# Mutating a minibinder against a bacterial HTH domain-containing protein

Target, a bacterial HTH domain-containing protein: MGHKTKRILYIYKKLLSNHHVNVKHMAQFFNTNTRTIQRDIQDIKSFLNEQNQTILYEKTTCNYYIAYKNAFDDDYIQTNVTYEMTYQVYRQINKQYDTYIIQKNRQTIKVVLAIPRADAINLCFMYRKSLRMISPEILVKNFSQELSQLQNNYILKTI

Starting binder: SAIRAALRLAQTVQTPPEAALEVFREHIDEIPDEGADEIIRSLEEVFGLPEDIAEAMRRERRRRQ

The predicted pose of the binder on its target:
């Protein structure tokens, strides 16, 4: 009981602060097996589902992350989001999402993904400068606002 | 369940400390007696729940016993 509660709260904090949790790293940190960490994540996911959120898994990196359901409370509602990314990132993205190539350049590729809106922003944080969201403009604006908020968390406040 | 209560409280710790105590009062019935102290302690250790709020939560539980 006691160790499970603290472990689950720590994992939840990591999901909030780092945007993703690696199961092997958490199992090492808590000196336990990955199955235990996966069960903890399932408990957090069950809780988040009540709040229009879920946890998704990216299997090539073994990372779990929080994703938001659309306003219509349907996990499968997706939108088309256009990205420019490196070919290396495209190979990883194409394993996980349905993609449609718009344009190939020498070093980058423009691709449309059918993706939940919450996941669309998380991809930008995950791949950073190797992936750029181009459209739709409302999501680009939302991402820009999240960047500003995140930056403000680290700026020394003066009054 | 105890885990759900702990997660709900963790969501409110980032608000003003008085809000966390109010949420605790609203959900105290979801917290089994045998797990309550561990939840409060874990919130102190992991989420930085202020000591004065944690003690207020402990007093609230003793009043209900």
């Amino acid at each position: 009981m006691g160790h499970k509660t603290k472990r689950i709260l720590y994992i939840y904090k990591k999901l909030l602060s780092n945007h993703h949790v690696n199961v092997k790293h958490m199992a090492q940190f808590f000196n336990t097996n990955t199955r235990t960490i996966q069960r903890d994540i399932q408990d957090i996911k069950s809780f988040l589902n009540e709040q229009n959120q879920t946890i998704l898994y990216e299997k090539t990196t073994c990372n779990y992350y929080i994703a938001y359901k659309n306003a219509f409370d349907d996990d499968y509602i997706q939108t088309n989001v256009t990205y420019e990314m490196t070919y290396q990132v495209y190979r990883q993205i194409n394993k996980q999402y349905d993609t449609y190539i718009i344009q190939k350049n020498r070093q980058t590729i423009k691709v449309v993904l059918a993706i939940p809106r919450a996941d669309a922003i998380n991809l930008c944080f995950m791949y950073r400068k190797s992936l750029r969201m181009i459209s739709p403009e409302i999501l680009v604006k939302n991402f820009s606002q999240e960047l500003s908020q995140l930056q403000n968390n680290y700026i020394l406040k003066t009054i | 369940s105890a885990i759900r209560a702990a997660l709900r409280l963790a969501q409110t710790v980032q608000t003003p400390p008085e809000a966390a105590l109010e949420v605790f009062r609203e959900h105290i019935d979801e917290i089994p007696d045998e797990g309550a102290d561990e939840i409060i302690r874990s919130l102190e250790e992991v989420f930085g729940l202020p000591e004065d709020i944690a003690e207020a939560m402990r007093r609230e539980r003793r009043r209900r016993q």

All structures and binding effects here are computed, and none is measured.

## The contact faces of helices 1 and 3

The first mutant is Gln11Val/Leu43Tyr. In the binder, Gln11 hydrogen-bonds to target Tyr12 and Gln51 and rests on target Tyr12 and Phe47, while Leu43 touches target Leu9. So here's the deal: it is predicted to bind far worse. No reliable pose emerges, so lost hydrogen bonds and an oversized tyrosine are only suspects.

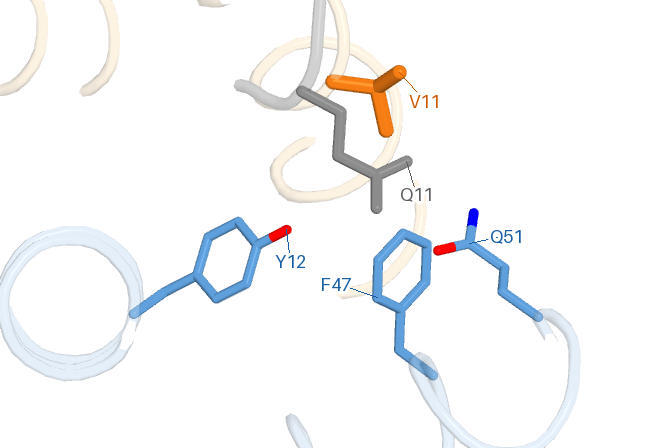
Gln11Val laid onto the parent pose near target Tyr12, Phe47 and Gln51, with the old side chain gray, the new one orange and target residues blue. Here and below, any dashes link polar atoms that lie close in one sampled model; a bond that most other predictions lack is treated as absent in the text.

Glu45Lys/Phe47Leu replaces a salt bridge to target Lys6 and a ring lying against target Leu9, Tyr12 and Lys13. Predicted binding deteriorates. Lys45 puts positive charge beside target Lys6, and Leu47 reaches only target Lys13, so repulsion and thinner packing may both contribute.

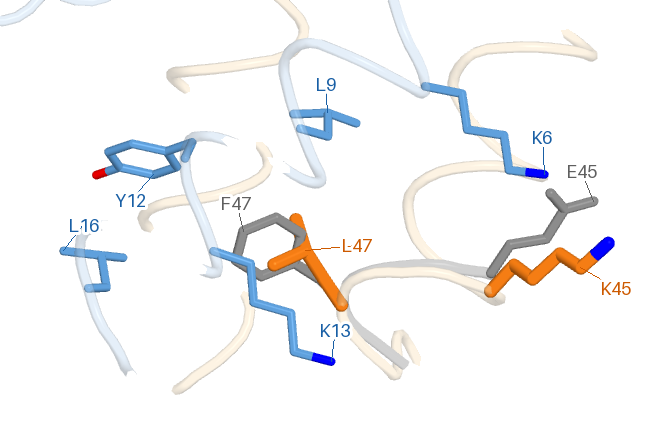
Glu45Lys/Phe47Leu with target Lys6, Leu9, Tyr12, Lys13 and Leu16.

Arg4Glu/Phe47Leu removes the same ring, plus an arginine that hydrogen-bonds to target Ser46 and pairs with target Glu50. The model's verdict is impaired binding. Glu4 now faces a like charge in target Glu50, and Leu47 again keeps only target Lys13, so the same two explanations are plausible.

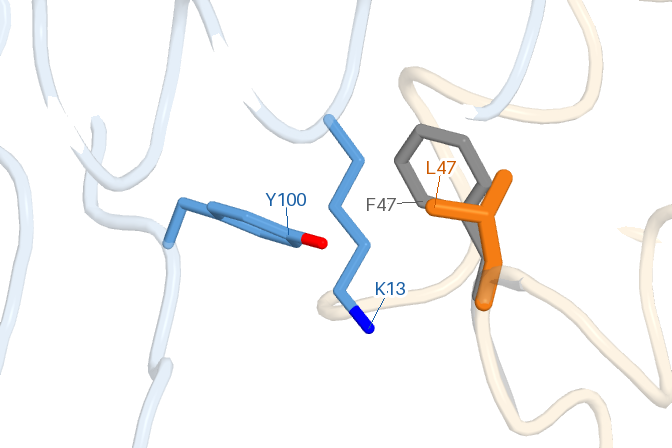
Phe47Leu with target Lys13 and Tyr100, the old binder laid onto the new pose.

## Around the rim

Thr15Gln/Asp33Pro changes two binder residues with no steady target contact. This mutant should bind more avidly than the parent sequence, and it becomes the new parent. Neither replacement makes steady contact either, so any benefit may lie within the binder's own fold.

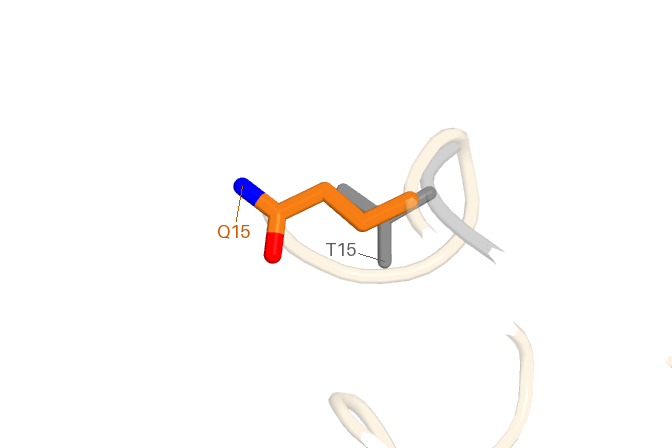
Thr15Gln, with no target residue close enough to draw.

Next is Gln14Ala/Gly35Met, also at positions without lasting contact. Predicted affinity worsens. Ala14 meets target Ile101, Met35 grazes target Thr5, and binder Arg4 and Glu38 gain hydrogen bonds, none of which explains the drop.

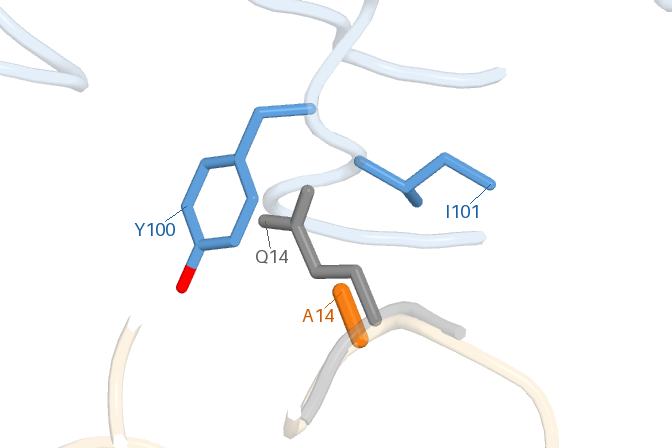
Gln14Ala with target Tyr100 and Ile101, the old binder laid onto the new pose.

Gln14Ala/Pro32Ser pairs that alanine with a change at a loop proline, likewise clear of the target. If tested, it is expected to come out ahead, and both mutations are carried forward. Neither new residue makes steady contact. Since Ala14 appears in both a loss and a gain, its partner mutation seems to matter.

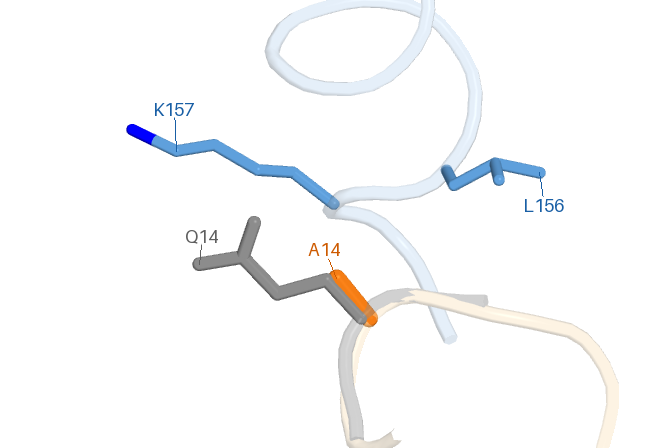
Gln14Ala with target Leu156 and Lys157, the old binder laid onto the new pose.

## Helix 3 and the neighboring loops

Gln15Val/Phe47Met alters a noncontacting glutamine and the ring on target Leu9, Tyr12 and Lys13. Here the prediction is much weaker binding. Val15 stays off the target, Met47 holds only target Lys13, and binder Ala6 loses target Leu9. A flexible methionine probably cannot cover the same surface as a flat ring.

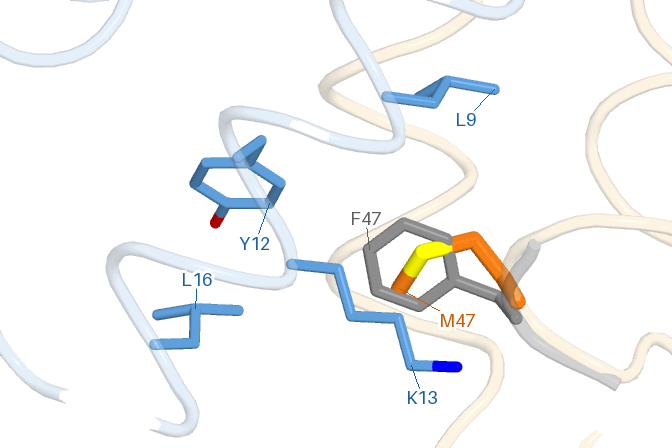
Phe47Met with target Leu9, Tyr12, Lys13 and Leu16.

In Val13Leu/Leu43Ile, the valine has no steady contact and the leucine sits on target Leu9. Computed binding deteriorates sharply. Leu13 makes no contact and Ile43 keeps target Leu9, but binder Leu7 loses target Ile44 and binder Phe47 loses target Tyr12. Either change in shape might shift how the helices sit.

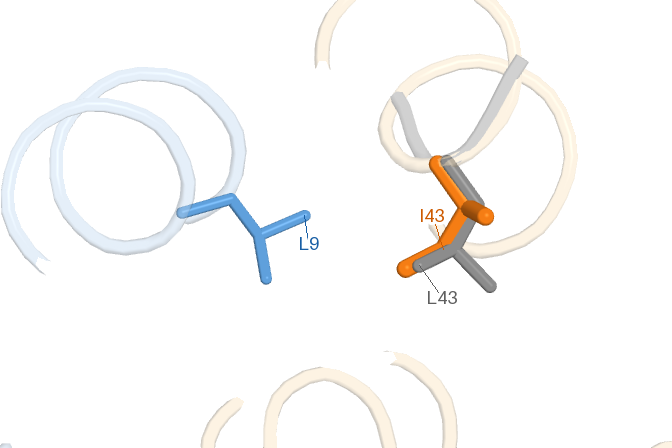
Leu43Ile with target Leu9, the old binder laid onto the new pose.

Pro16Asn/Pro33Ala removes prolines from a loop and helix 3, neither in steady contact. The model reports improved binding, making this the parent sequence. The new residues stay off the target, but binder Ile3 gains target Lys4 and binder Phe47 gains target Leu16. Other contacts go, including binder Gln11's hydrogen bond to target Tyr12. The benefit may come from a small reseating.

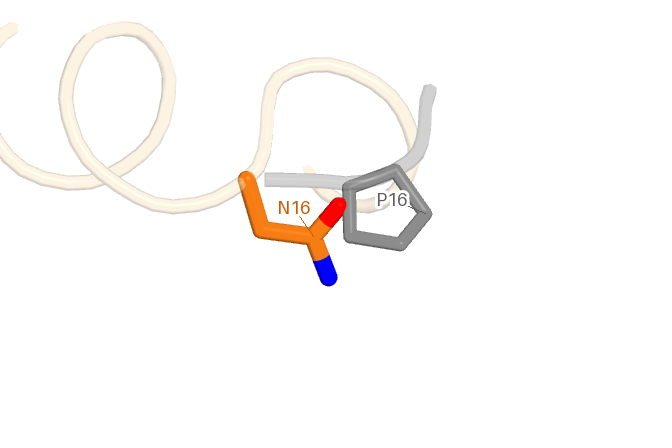
Pro16Asn, the old binder laid onto the new pose, with no target residue close enough to draw.

## Helix 3 along target Lys6 and Leu9

Leu43Tyr/Glu45Gln changes the residues touching target Leu9 and pairing with target Lys6, respectively. It should bind less avidly than the parent sequence. Tyr43 still reaches target Leu9, but neutral Gln45 loses its partner, and binder Val46 loses its backbone hydrogen bond to target Lys13. The missing charge and extra bulk could each loosen this helix.

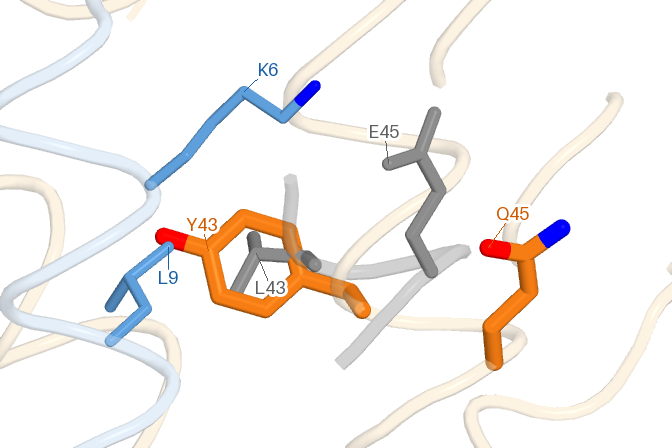
Leu43Tyr/Glu45Gln with target Lys6 and Leu9.

Next comes Ser42Glu/Phe47Val. The serine touches target Lys6, and the ring now spans target Leu9, Tyr12, Lys13 and Leu16. Modelled affinity falls. Glu42 touches target Lys6 without forming a salt bridge, while Val47 merely brushes target Leu9 and Lys13. Valine looks too short for this patch.

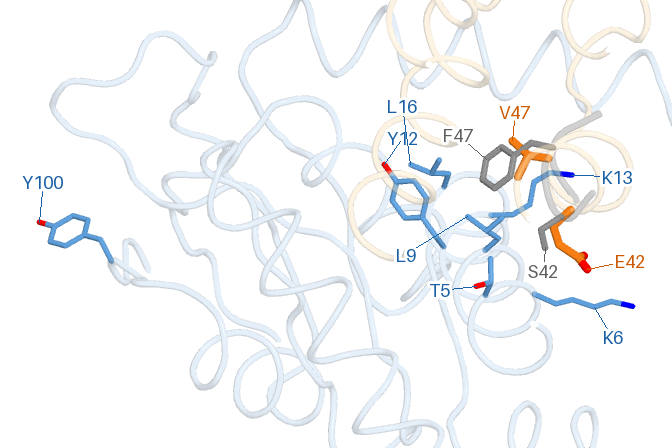
Ser42Glu/Phe47Val with target Thr5, Lys6, Leu9, Tyr12, Lys13, Leu16 and Tyr100.

In Glu38Leu/Val46Leu, the glutamate lies on target Gly2 and Thr5. The valine lies on target Leu9, Tyr10 and Lys13, with a backbone hydrogen bond to the last. It is predicted to come out level, so the parent stays. Leu38 keeps target Gly2, and Leu46 keeps target Leu9, Tyr10 and the hydrogen bond, which may be enough.

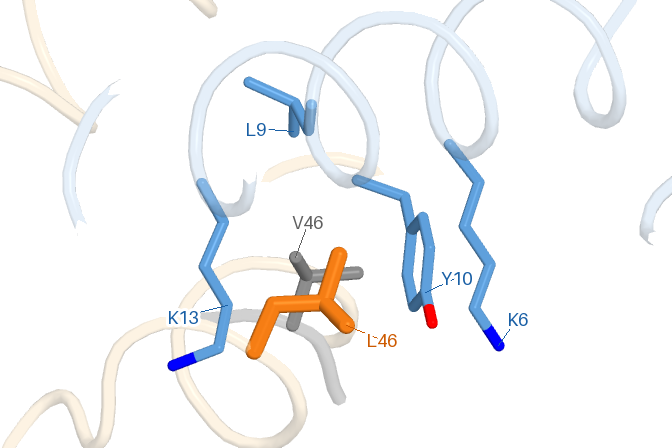
Val46Leu with target Lys6, Leu9, Tyr10 and Lys13.

## Both helices around target Tyr12

Leu7Phe/Ala14Gly changes a leucine nestled among target Ile8, Tyr12, Ile44 and Phe47, plus a noncontacting alanine. The upshot is weaker predicted binding. Phe7 adds target Leu9 and Asp43, and Gly14 forms a backbone hydrogen bond with target Ile101, though binder Arg8 loses target Phe47. Extra contacts can mislead: the ring may crowd the site, or glycine may destabilize the helix.

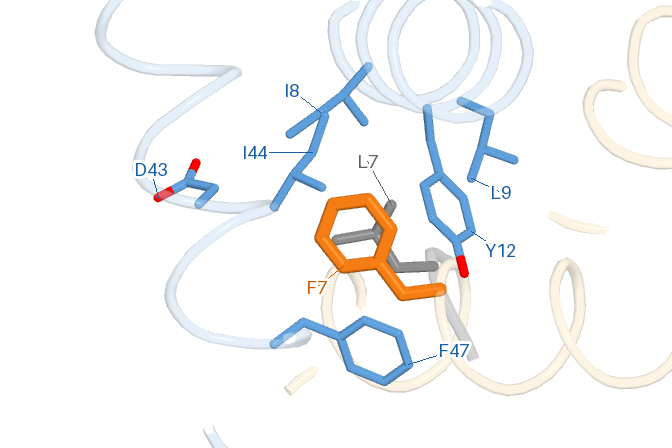
Leu7Phe with target Ile8, Leu9, Tyr12, Asp43, Ile44 and Phe47.

Gln11Lys/Leu43Phe replaces the glutamine on target Tyr12, Phe47 and Gln51, and the leucine on target Leu9. Binding deteriorates in the prediction. Lys11 turns to target Leu16 and salt-bridges target Asp98. Phe43 keeps target Leu9, but binder Phe47 loses target Tyr12 and Leu16. The new ion pair apparently cannot make up for the disturbed packing.

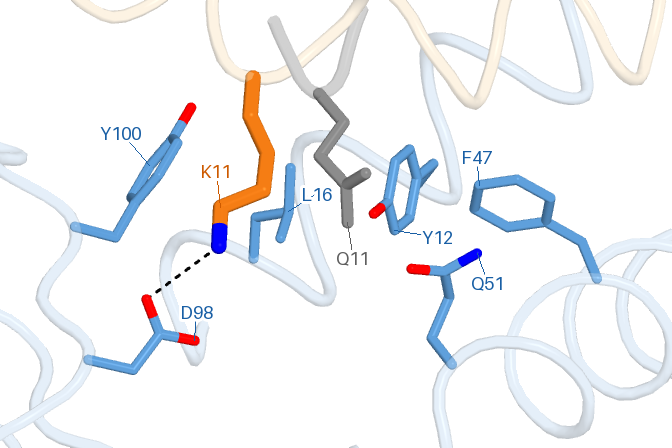
Gln11Lys with target Tyr12, Leu16, Phe47, Gln51, Asp98 and Tyr100.

Ile39Pro/Phe47Met changes a residue that skims target Thr5, along with the ring spanning target Leu9 to Leu16. The model gives impaired binding. Pro39 has no steady contact and Met47 again holds only target Lys13. Besides that lost packing, proline may distort helix 3.

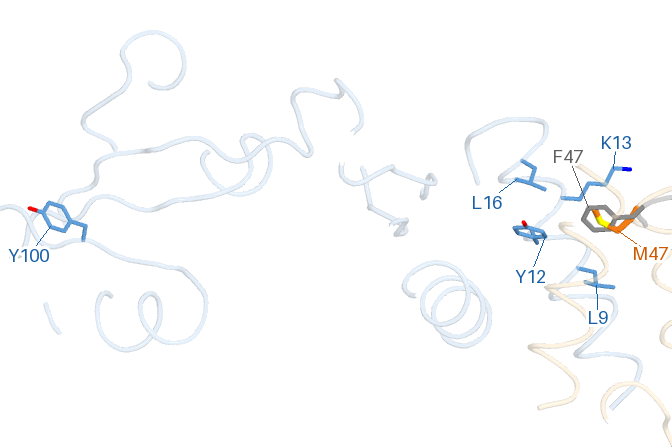
Phe47Met with target Leu9, Tyr12, Lys13, Leu16 and Tyr100.

Arg4Gln/Glu38Ala removes the salt bridge to target Glu50 and trims the side chain on target Gly2 and Thr5. It should bind about as the parent sequence does, and is not kept. Gln4 hydrogen-bonds to the backbone of target Asp43 and touches target Phe47, perhaps compensating for the bridge. Ala38 only grazes its old partners.

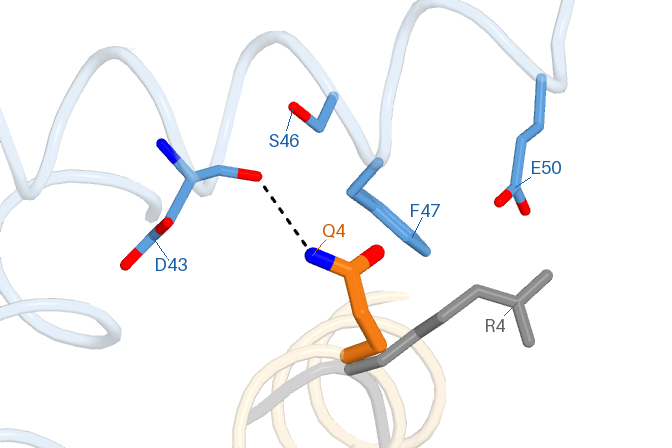
Arg4Gln with target Asp43, Ser46, Phe47 and Glu50.

Next is Ile3Val/Val46Asp. The isoleucine contacts target Lys4, Thr5 and Ile8, and the valine contacts target Leu9, Tyr10 and Lys13. Predicted affinity drops. Val3 retains only target Ile8, and Asp46 only target Lys13, without the backbone hydrogen bond. Despite the nearby lysine, a carboxylate probably suits this greasy spot poorly.

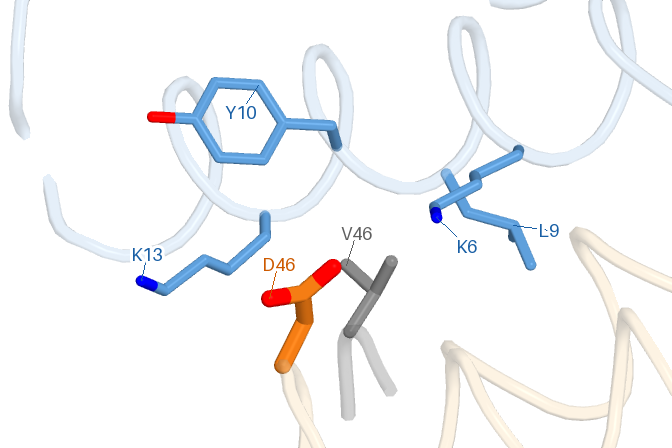
Val46Asp with target Lys6, Leu9, Tyr10 and Lys13.

Leu7Ala/Glu38Gln changes the leucine among target Ile8, Tyr12, Ile44 and Phe47, and the glutamate on target Gly2 and Thr5. If tested, it is expected to finish far behind. Ala7 reaches only target Phe47, Gln38 keeps target Gly2, and binder Phe47 loses target Tyr12. Other mutants tolerate changes at position 38, so a cavity at position 7 is the likelier cause.

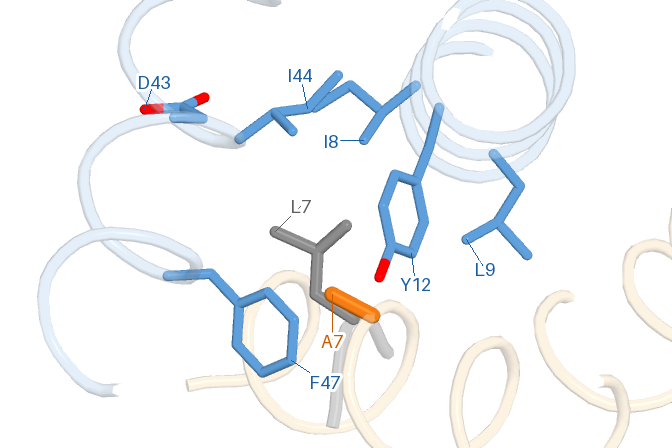
Leu7Ala with target Ile8, Leu9, Tyr12, Asp43, Ile44 and Phe47.

Gln11Ser/Phe47Val shortens two side chains on target Tyr12, the glutamine also bonding to target Gln51. This variant is predicted to bind worse. Ser11 keeps only target Tyr12, and Val47 scarcely reaches target Leu9. Both seem too small to replace what is lost.

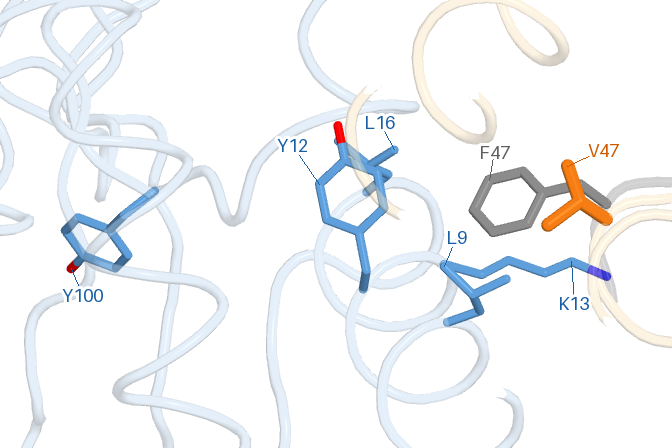
Phe47Val with target Leu9, Tyr12, Lys13, Leu16 and Tyr100.

## What the target wants

The best design carries Gln14Ala/Thr15Gln/Pro16Asn/Pro32Ser/Asp33Ala and is predicted, with a confident pose, to bind far better than the start.

Its sequence: SAIRAALRLAQTVAQNPEAALEVFREHIDEISAEGADEIIRSLEEVFGLPEDIAEAMRRERRRRQ

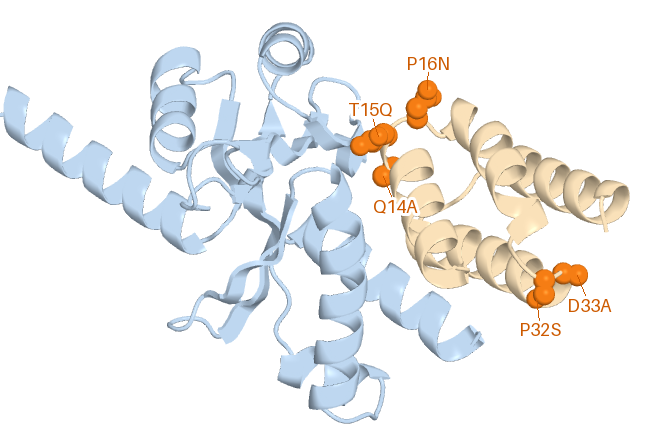
The final complex, target pale blue and binder pale orange, with side chains that differ from the start as orange spheres.

None of the retained mutations makes steady target contact, and since mutations come in pairs, their individual roles remain inferences.

The predictions favor a hydrophobic face built on binder Leu7 and Phe47. Position 7 appears to need a medium aliphatic side chain among target Ile8, Tyr12, Ile44 and Phe47. Position 47 needs its ring across target Leu9, Tyr12, Lys13 and Leu16, as every mutant with leucine, methionine or valine there falls behind. Supporting these are binder Ile3, Leu43 on target Leu9, and valine or leucine at 46.

Among the binder's polar residues, the predictions favor Gln11 for target Gln51 and Glu45 for target Lys6. Position 4 accepts arginine or glutamine, and position 38 is permissive. They disfavor like charges beside target Lys6 or Glu50, aspartate at 46, aromatic or beta-branched residues at 43, and shrinking the central hydrophobic side chains. The most promising approach is to preserve that face and vary the residues outside it.